Scientist: The target is the C-terminal domain-containing protein of a TetR tetracycline repressor type, from Actinomycetota: MTVDERHVFAALADELIPRAQGMPSASEAEVPTVWLDVALHARPDLIGPLREAIARAGTTAPRDSLEKLNSAHGQLFDALTTATAGAYLLNPDVRRLIGYPGQVPHPLTDDTAEYFDLLEKVVERGEIYRHASG

The starting design is this 70-residue minibinder: ESLKELLEELEKLAKKSPPGKAIFKQFLEIVSAAPSEASKEFLAKKFIKIIKFVNKGNVSEEDFIKAVLS

Backbone model:
Amino acid sequence: MTVDERHVFAALADELIPRAQGMPSASEAEVPTVWLDVALHARPDLIGPLREAIARAGTTAPRDSLEKLNSAHGQLFDALTTATAGAYLLNPDVRRLIGYPGQVPHPLTDDTAEYFDLLEKVVERGEIYRHASG
Amino acid sequence: ESLKELLEELEKLAKKSPPGKAIFKQFLEIVSAAPSEASKEFLAKKFIKIIKFVNKGNVSEEDFIKAVLS
């Protein structure tokens, strides 16, 4: 995604998940940068619809863009919201703030690197188990 | 499902564990800030999935990742 596409996406994402009491906005949670790329790596089928949603939104006010996408382009709206909410919840800081049961922030810091590595392997190799056994 | 039904389900699930109230409050703040009923409904559906995983306890990180991206 280009710098301009990320700026448009950030505005849309912040409208979907604005700053709330005790919770960051999408941009504060690094959704438009770090976590969007992780999400799209895991769900590359979302890339096309997401870029189309961004193109249709352009510089239009984010609320108006979301209303139009939802009313006229539901598939694009679904891709946009899935990518945004999914990326947000992938952020370990967001997960810590929402209070994961067991309250285990220390293991999450160690698991973060393994977490990304595992996710990439699953996506890149696809059906690893299938290759091993056929 | 209507937004009302989704929020009632979210609240019911949140009551099942001590962290659930804190999680519910944070999810409700995010849903309330969203601009439209359709956006609120989508977020509520995602948060229901997450609270169900949270209530199960020892859910693997891999299963959590798959759930939030489904």
């Amino acid at each position: 995604m280009t710098v301009d596409e990320r700026h448009v996406f950030a505005a849309l994402a912040d409208e979907l998940i604005p700053r709330a009491q005790g919770m960051p906005s999408a941009s504060e949670a690094e959704v438009p940068t770090v976590w969007l790329d992780v999400a799209l790596h895991a769900r590359p089928d979302l890339i096309g619809p997401l870029r189309e949603a961004i193109a249709r939104a352009g510089t239009t006010a984010p609320r108006d863009s979301l209303e139009k996408l939802n009313s006229a382009h539901g598939q694009l709206f679904d891709a946009l919201t899935t990518a945004t909410a999914g990326a947000y919840l992938l952020n370990p800081d967001v997960r810590r703030l929402i209070g994961y049961p067991g309250q285990v922030p220390h293991p999450l810091t160690d698991d973060t690197a393994e977490y990304f590595d595992l996710l990439e392997k699953v996506v890149e190799r696809g059906e690893i188990y299938r290759h091993a056994s056929g | 499902e209507s937004l009302k039904e989704l929020l009632e389900e979210l609240e019911k699930l949140a009551k099942k564990s001590p962290p659930g109230k804190a999680i519910f409050k944070q999810f409700l703040e995010i849903v309330s800030a969203a601009p439209s009923e359709a956006s609120k409904e989508f977020l509520a559906k995602k948060f229901i999935k997450i609270i169900k995983f949270v209530n199960k306890g020892n859910v693997s990180e891999e299963d959590f990742i798959k759930a939030v991206l489904s």

How does it sit?

Colleague: Binder helix 2 lies against target Met23, Tyr88 and Ile98, helix 3 against Ile17, Thr81 and Leu89, and helix 4 against Leu90, Arg95 and Arg43. All structures and binding effects here are computed, not measured. Each candidate is compared with the parent, the best design so far.

Scientist: Binder Phe64, in helix 4, rests on target Arg95 and Tyr100. Is it true that p.Phe64Tyr binds more poorly?

Colleague: No, it is predicted to bind more strongly, and it becomes the parent. Tyr64 keeps those contacts and both touches and hydrogen-bonds to target Leu89, through its backbone. The added hydroxyl probably anchors the ring.

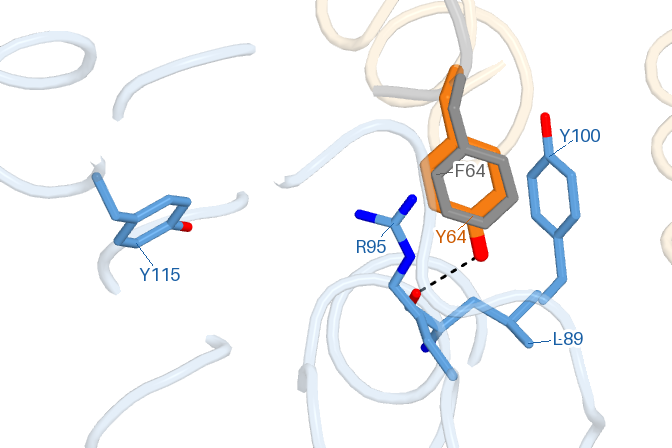
The p.Phe64Tyr site, old side chain gray and new orange, with target Leu89, Arg95, Tyr100 and Tyr115 in blue. Here and below, any dashes link polar atoms that lie close in one sampled model; only those that persist from model to model count as bonds in the text.

Scientist: Binder Gln26, in helix 2, lies against target Met23 and Ile98, and Tyr64 has that hydrogen bond. Which way does p.Gln26Arg + p.Tyr64Phe shift affinity?

Colleague: Downward, by prediction. The pose shifts, and Arg26 bonds to the backbone of target Leu97 but leaves Met23. Phe64 gives up Leu89. That reversal may be enough to explain the loss, so arginine's own effect is unclear.

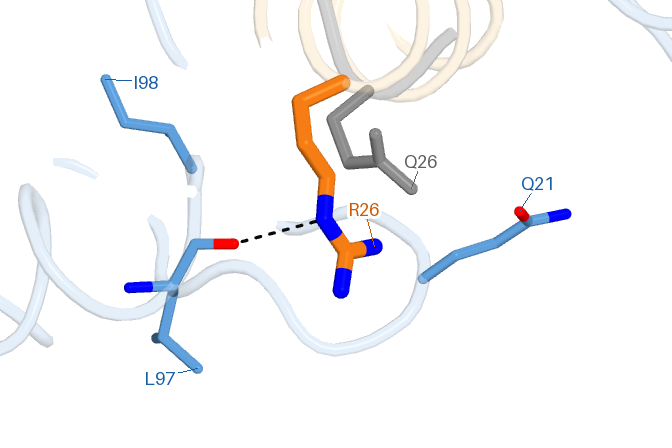
The p.Gln26Arg site with target Gln21, Leu97 and Ile98.

Scientist: Binder Phe27, in helix 2, touches target Ile98, and Ile65, in helix 4, touches Leu90. Is p.Phe27Gln + p.Ile65Leu a gain, a loss or neutral?

Colleague: A large predicted loss, with no reliable placement of the binder. Replacing an aromatic ring with a polar amide could weaken the interface or the binder's own core, but the mutations can't be separated.

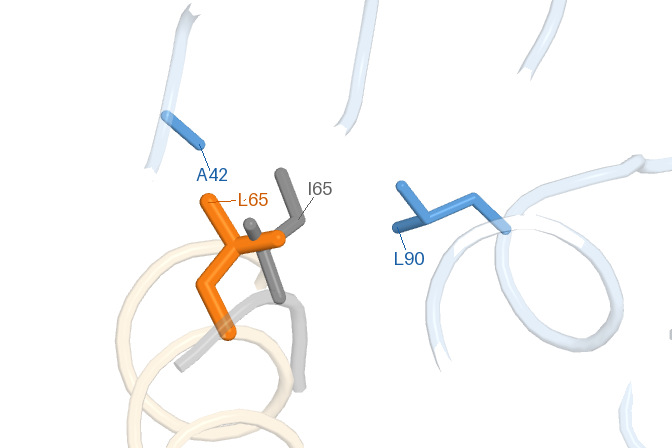
The p.Ile65Leu site overlaid on the parent's pose, with target Ala42 and Leu90.

Scientist: Binder Val68, in helix 4, sits against target Gly86, Leu89 and Leu90. How does p.Val68Thr fare?

Colleague: Worse, in the model. The pose moves and Thr68 keeps only Leu89, though binder Lys46 and Ile50 pick up contacts. Threonine is shaped like valine, but its hydroxyl probably suits this nonpolar patch poorly.

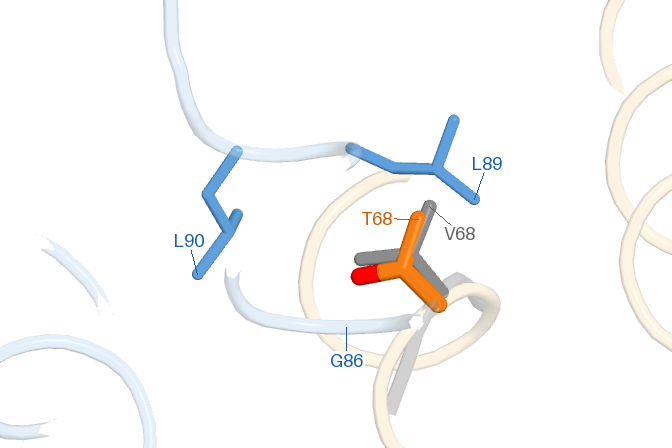
The p.Val68Thr site with target Gly86, Leu89 and Leu90.

Scientist: In helix 4, binder Glu61 forms a salt bridge with target Arg95 and a hydrogen bond to the Gln103 backbone, while Ile65 touches Leu90. Would you call p.Glu61Met + p.Ile65Lys a gain or a loss?

Colleague: Seemingly a loss, as computed. In a shifted pose, Met61 touches Arg95 but forms neither polar bond, and Lys65 still meets Leu90. Losing the charge pair or putting a charge beside leucine could each be responsible.

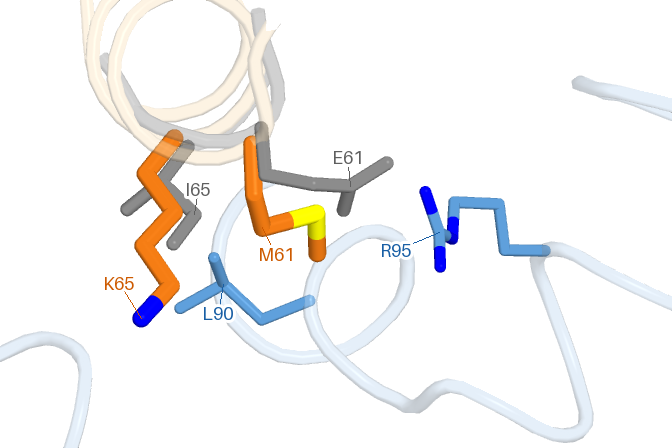
The p.Glu61Met and p.Ile65Lys sites with target Leu90 and Arg95.

Scientist: Binder Ala34, in the loop after helix 2, only grazes target Leu16 and Pro18. Does p.Ala34Val bind more poorly than the parent?

Colleague: Yes, that is the prediction. Val34 settles against Pro18, but binder Gln26 loses target Met23 and binder Pro35 loses target Glu15. The branched side chain may nudge its neighbours out of place.

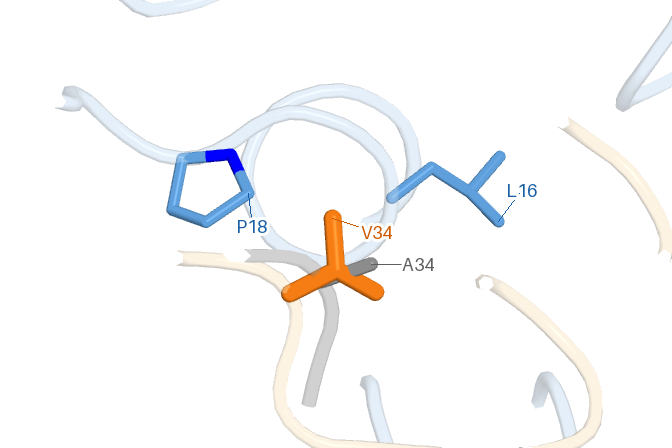
The p.Ala34Val site with target Leu16 and Pro18.

Scientist: Binder Ala33, in helix 2, touches target Ala20, and Phe47, in helix 3, touches Leu89. Where does p.Ala33Phe + p.Phe47Ile send affinity?

Colleague: Steeply downward, the model says. The pose shifts as Phe33 reaches target Glu15, Arg63, Leu66 and Phe77, with a backbone hydrogen bond to Asn70. Ile47 has no stable contact, and binder Ile30 leaves target Met23. The new contacts may come at the expense of the original seating.

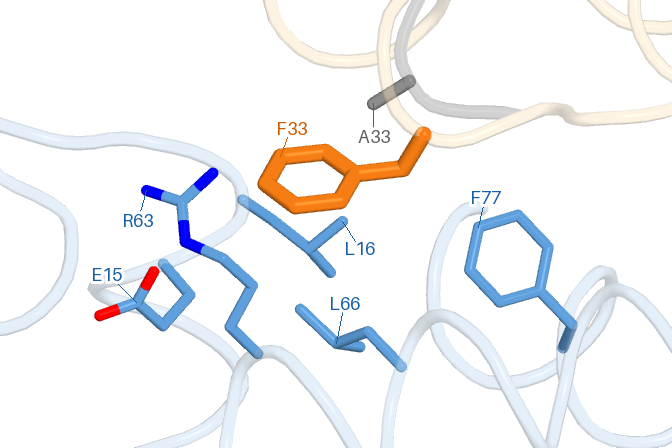
The p.Ala33Phe site with target Glu15, Leu16, Arg63, Leu66 and Phe77.

Scientist: With binder Gln26 on target Met23 and Ile98, and Ala33 on Ala20, how would you label p.Gln26Met + p.Ala33Phe?

Colleague: A predicted loss. The binder adopts a different pose, with Met26 on target Tyr88 and Leu89 and Phe33 just brushing Glu15 and Arg63. Both candidates carrying Phe33 move, which suggests it fits the original pose badly, though it never appears alone.

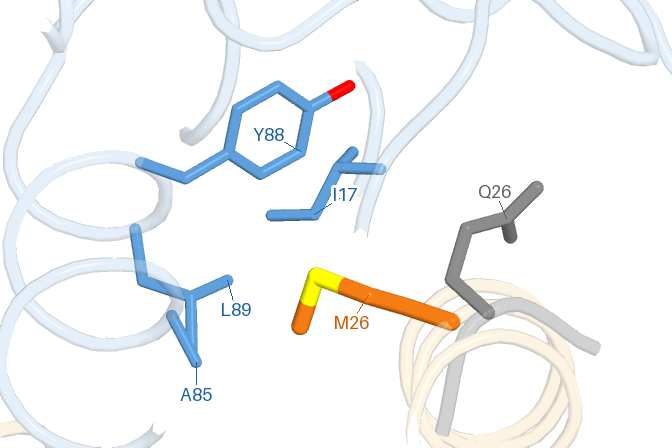
The p.Gln26Met site with target Ile17, Ala85, Tyr88 and Leu89.

Scientist: Back to binder Val68, on target Gly86, Leu89 and Leu90. How does p.Val68Ile compare?

Colleague: It is modelled to fare worse. Ile68 touches the same residues, but the pose shifts. Taken with threonine, this suggests the site wants something both nonpolar and no larger than valine.

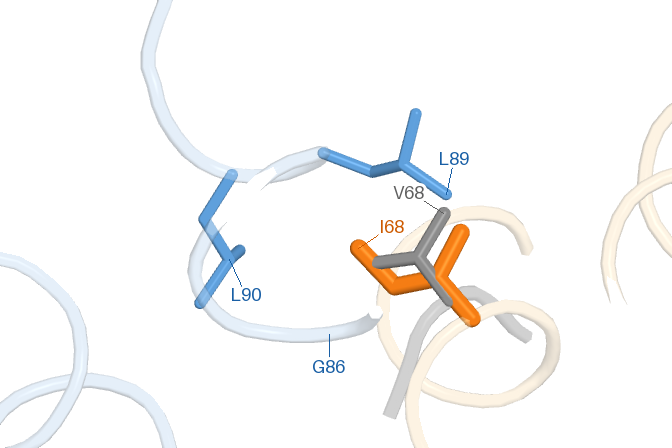
The p.Val68Ile site with target Gly86, Leu89 and Leu90.

Scientist: Next door, binder Leu69 contacts target Ala39, Arg43, Gly86 and Leu90, and its backbone hydrogen-bonds to Arg43. Is p.Val68Ile + p.Leu69Phe a gain or a loss?

Colleague: Seemingly a heavy loss, by prediction. Both positions keep their partners, but binder Ile65 comes off target Leu90. The drop exceeds that of Ile68 alone, so Phe69 probably adds crowding.

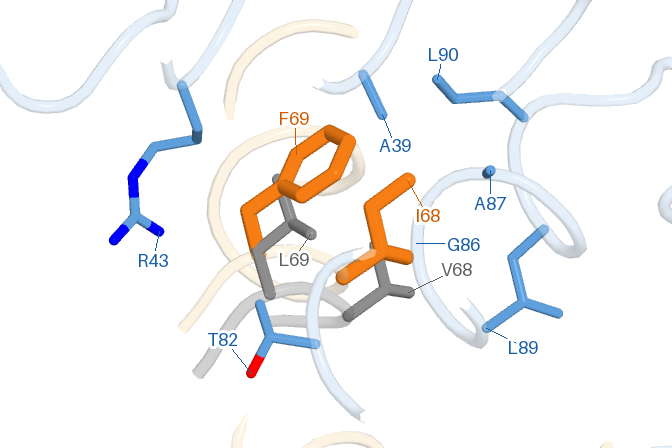
The p.Val68Ile and p.Leu69Phe sites with target Ala39, Arg43, Gly86, Leu89 and Leu90.

Scientist: Binder Ser36, in the loop before helix 3, has no lasting contact, and Ser39, within that helix, hardly reaches target Leu16. Is it true that p.Ser36Phe + p.Ser39Met binds more poorly?

Colleague: No, it is predicted to bind far more strongly, and it is the new parent. Phe36 nestles among target Leu16, Arg63, Leu66, Glu67 and Phe77. Met39 meets Leu16, Ile17, Thr81, Thr84 and Ala85. The pose shifts and binder Leu69 loses some packing, but covering a largely nonpolar surface that the serines left open probably outweighs that. Neither mutation can be credited separately.

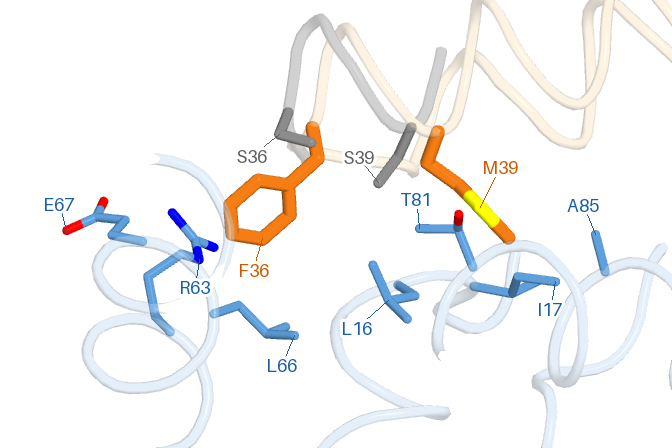
The p.Ser36Phe and p.Ser39Met sites with target Leu16, Ile17, Arg63, Leu66, Glu67, Thr81 and Ala85.

Scientist: Binder Ala22 skims target Ile98 from helix 2. Which way does p.Ala22Lys move affinity?

Colleague: Neither way; expected affinity is about the same, and the parent stays. Lys22 reaches target Gly99, while binder Phe36, Met39 and Glu61 each lose a little packing. This position probably lies at the rim, where lysine can face water.

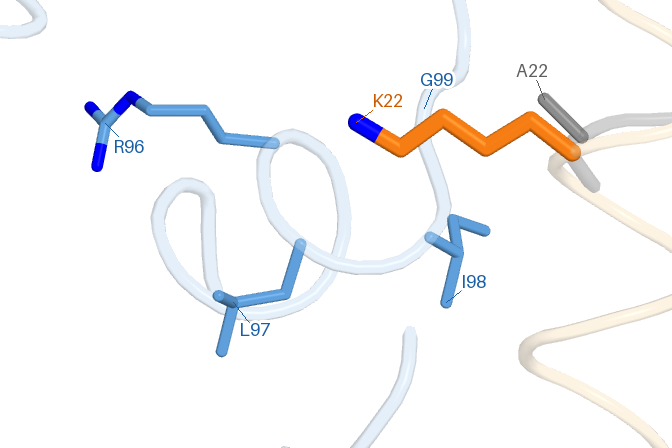
The p.Ala22Lys site with target Arg96, Leu97, Ile98 and Gly99.

Scientist: Binder Phe47 now lies against both target Leu89 and Ile98. Is p.Phe47Arg a gain, a loss or neutral?

Colleague: A severe predicted loss, and no dependable pose emerges. A charge between those nonpolar side chains would be costly to bury. The candidate carrying Ile47 also falls sharply, which fits a need for a large nonpolar ring.

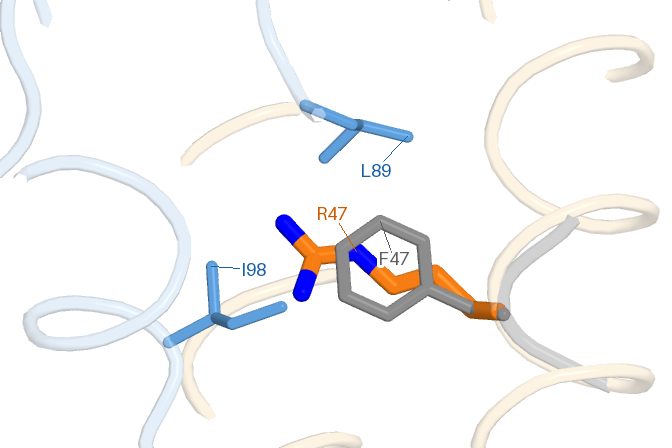
The p.Phe47Arg site overlaid on the parent's pose, with target Leu89 and Ile98.

Scientist: Binder Phe42, in helix 3, rests on target Thr82 and Ala85. How does p.Phe42Met fare?

Colleague: Better, as computed, so it is carried forward. Met42 lies on target Thr81 and Thr82, and binder Lys46 now reaches Ala85. A flexible chain may follow this helix surface more closely than a rigid ring.

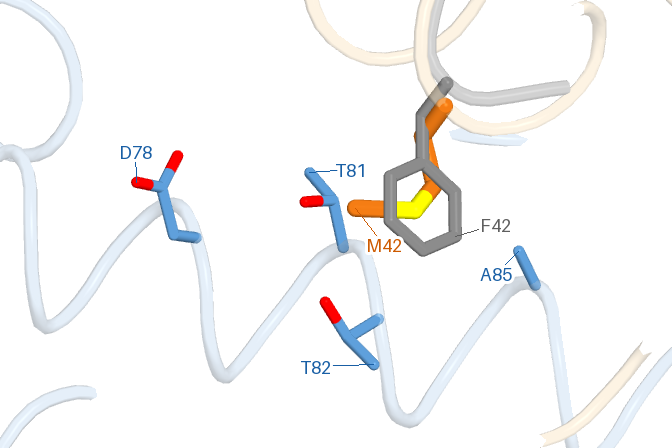
The p.Phe42Met site with target Asp78, Thr81, Thr82 and Ala85.

Scientist: In the loop, binder Pro35 touches target Pro18 and Arg63. Would you call p.Pro35Gln a gain or a loss?

Colleague: Seemingly a wash in the prediction, so proline stays. Gln35 hydrogen-bonds to Arg63 but leaves Pro18, and binder Phe36 loses its Arg63 contact. The new bond may simply offset the lost packing.

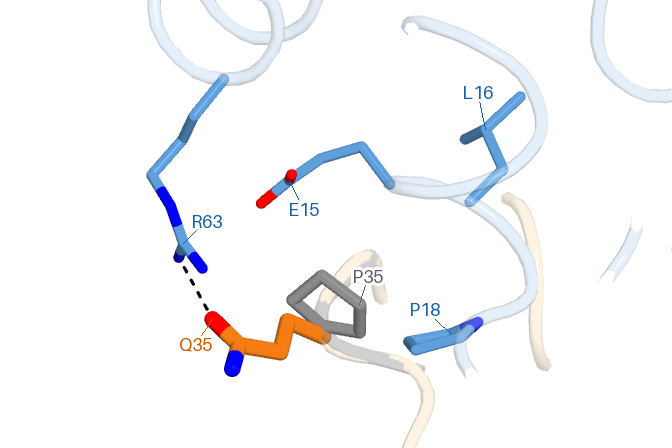
The p.Pro35Gln site with target Glu15, Leu16, Pro18 and Arg63.

Scientist: Binder Met42 is on target Thr81 and Thr82. Tyr64 touches Leu89, Arg95, Ile98 and Tyr100 and bonds to the Leu89 backbone. Does p.Met42Phe + p.Tyr64Phe bind more poorly?

Colleague: Yes, far more poorly, by prediction. Phe64 loses the hydrogen bond and Ile98. Phe42 adds target Ala85, while binder Lys46 leaves both Ala85 and Leu89. Each mutation undoes an earlier gain, so both probably contribute.

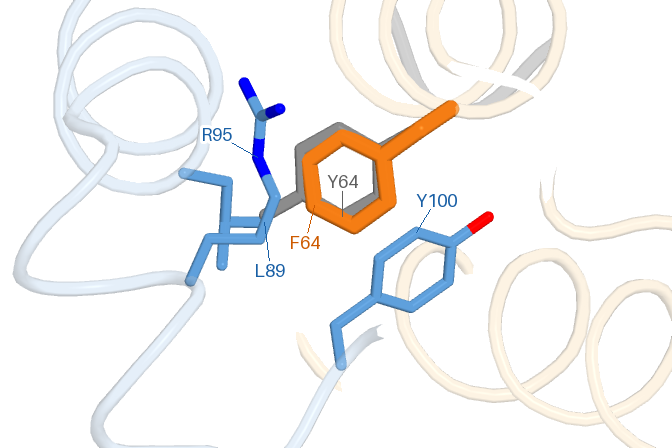
The p.Tyr64Phe site with target Leu89, Arg95 and Tyr100.

Scientist: Starting from those same Tyr64 contacts, in which direction does p.Tyr64Trp shift affinity?

Colleague: Downward; modelled affinity drops. Trp64 keeps the same partners, even the backbone hydrogen bond. Elsewhere, binder Ile23, Gln26 and Val54 lose target Gly99, Met23 and Pro101, respectively. The larger ring may prop the surfaces apart, so a hydrogen-bond donor alone seems insufficient.

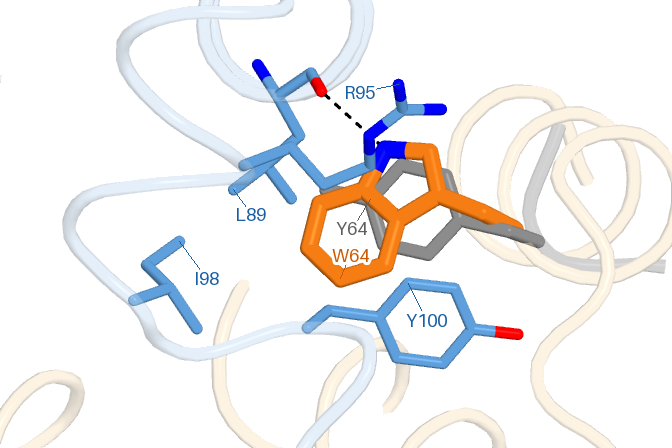
The p.Tyr64Trp site with target Leu89, Arg95, Ile98 and Tyr100.

Scientist: Binder Ala22 grazes target Ile98, and Gln26 sits on Met23 and Ile98. How would you label p.Ala22Val + p.Gln26Leu?

Colleague: A large predicted loss. Val22 touches target His106 and Leu26 keeps glutamine's partners. Binder Ile23, Met39 and Val54 lose target Gly99, Thr84 and Pro101, respectively, but the contacts don't readily explain so big a drop.

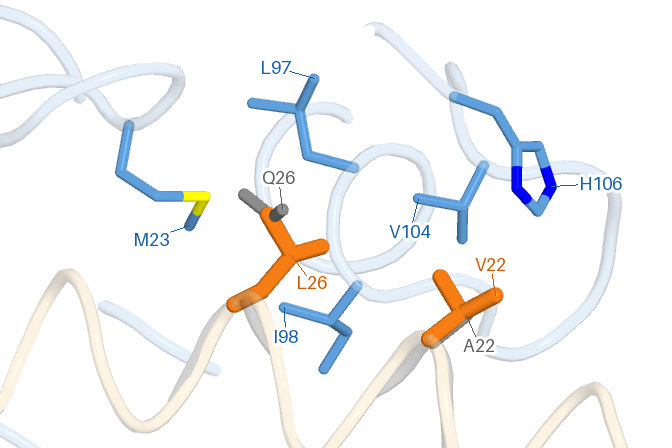
The p.Ala22Val and p.Gln26Leu sites with target Met23, Leu97, Ile98, Val104 and His106.

Scientist: Which design is best overall?

Colleague: The one carrying p.Ser36Phe + p.Ser39Met + p.Phe42Met + p.Phe64Tyr. It has a confidently modelled interface and is predicted to bind far better than the start: ESLKELLEELEKLAKKSPPGKAIFKQFLEIVSAAPFEAMKEMLAKKFIKIIKFVNKGNVSEEDYIKAVLS

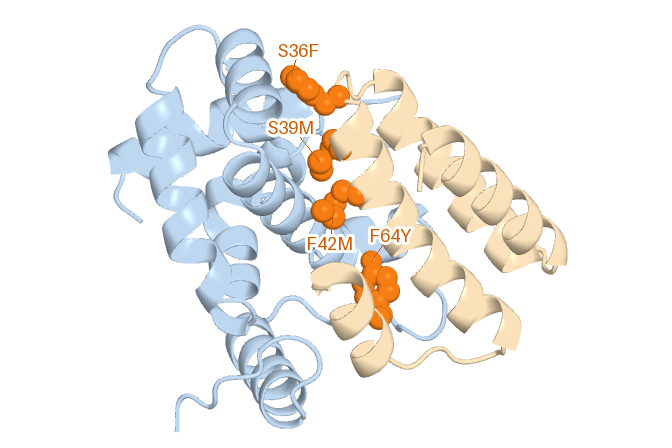
The whole final complex, target pale blue and binder pale orange, with side chains that differ from the start as orange spheres.

Scientist: What does this target want from a binder?

Colleague: The predictions favor large nonpolar side chains over the target surface around Leu16, Leu66, Phe77 and Thr81, supplied together by binder Phe36 and Met39, with flexible Met42 alongside. Around target Leu89, Leu90 and Ile98, they favor close fit: phenylalanine at binder position 47, valine at 68, probably leucine at 69, and tyrosine at 64 to bond with the Leu89 backbone. Binder Glu61, paired with target Arg95, and Gln26 look worth keeping, though neither changes alone. Binder positions 22 and 35 tolerate lysine and glutamine, respectively, without benefit.

The predictions disfavor charge at binder position 47, a hydroxyl at 68, and extra bulk at 34, 64 and 68, and probably at 33 and 69. Added size seems to pay where target surface lies uncovered, and to cost where the fit is already snug.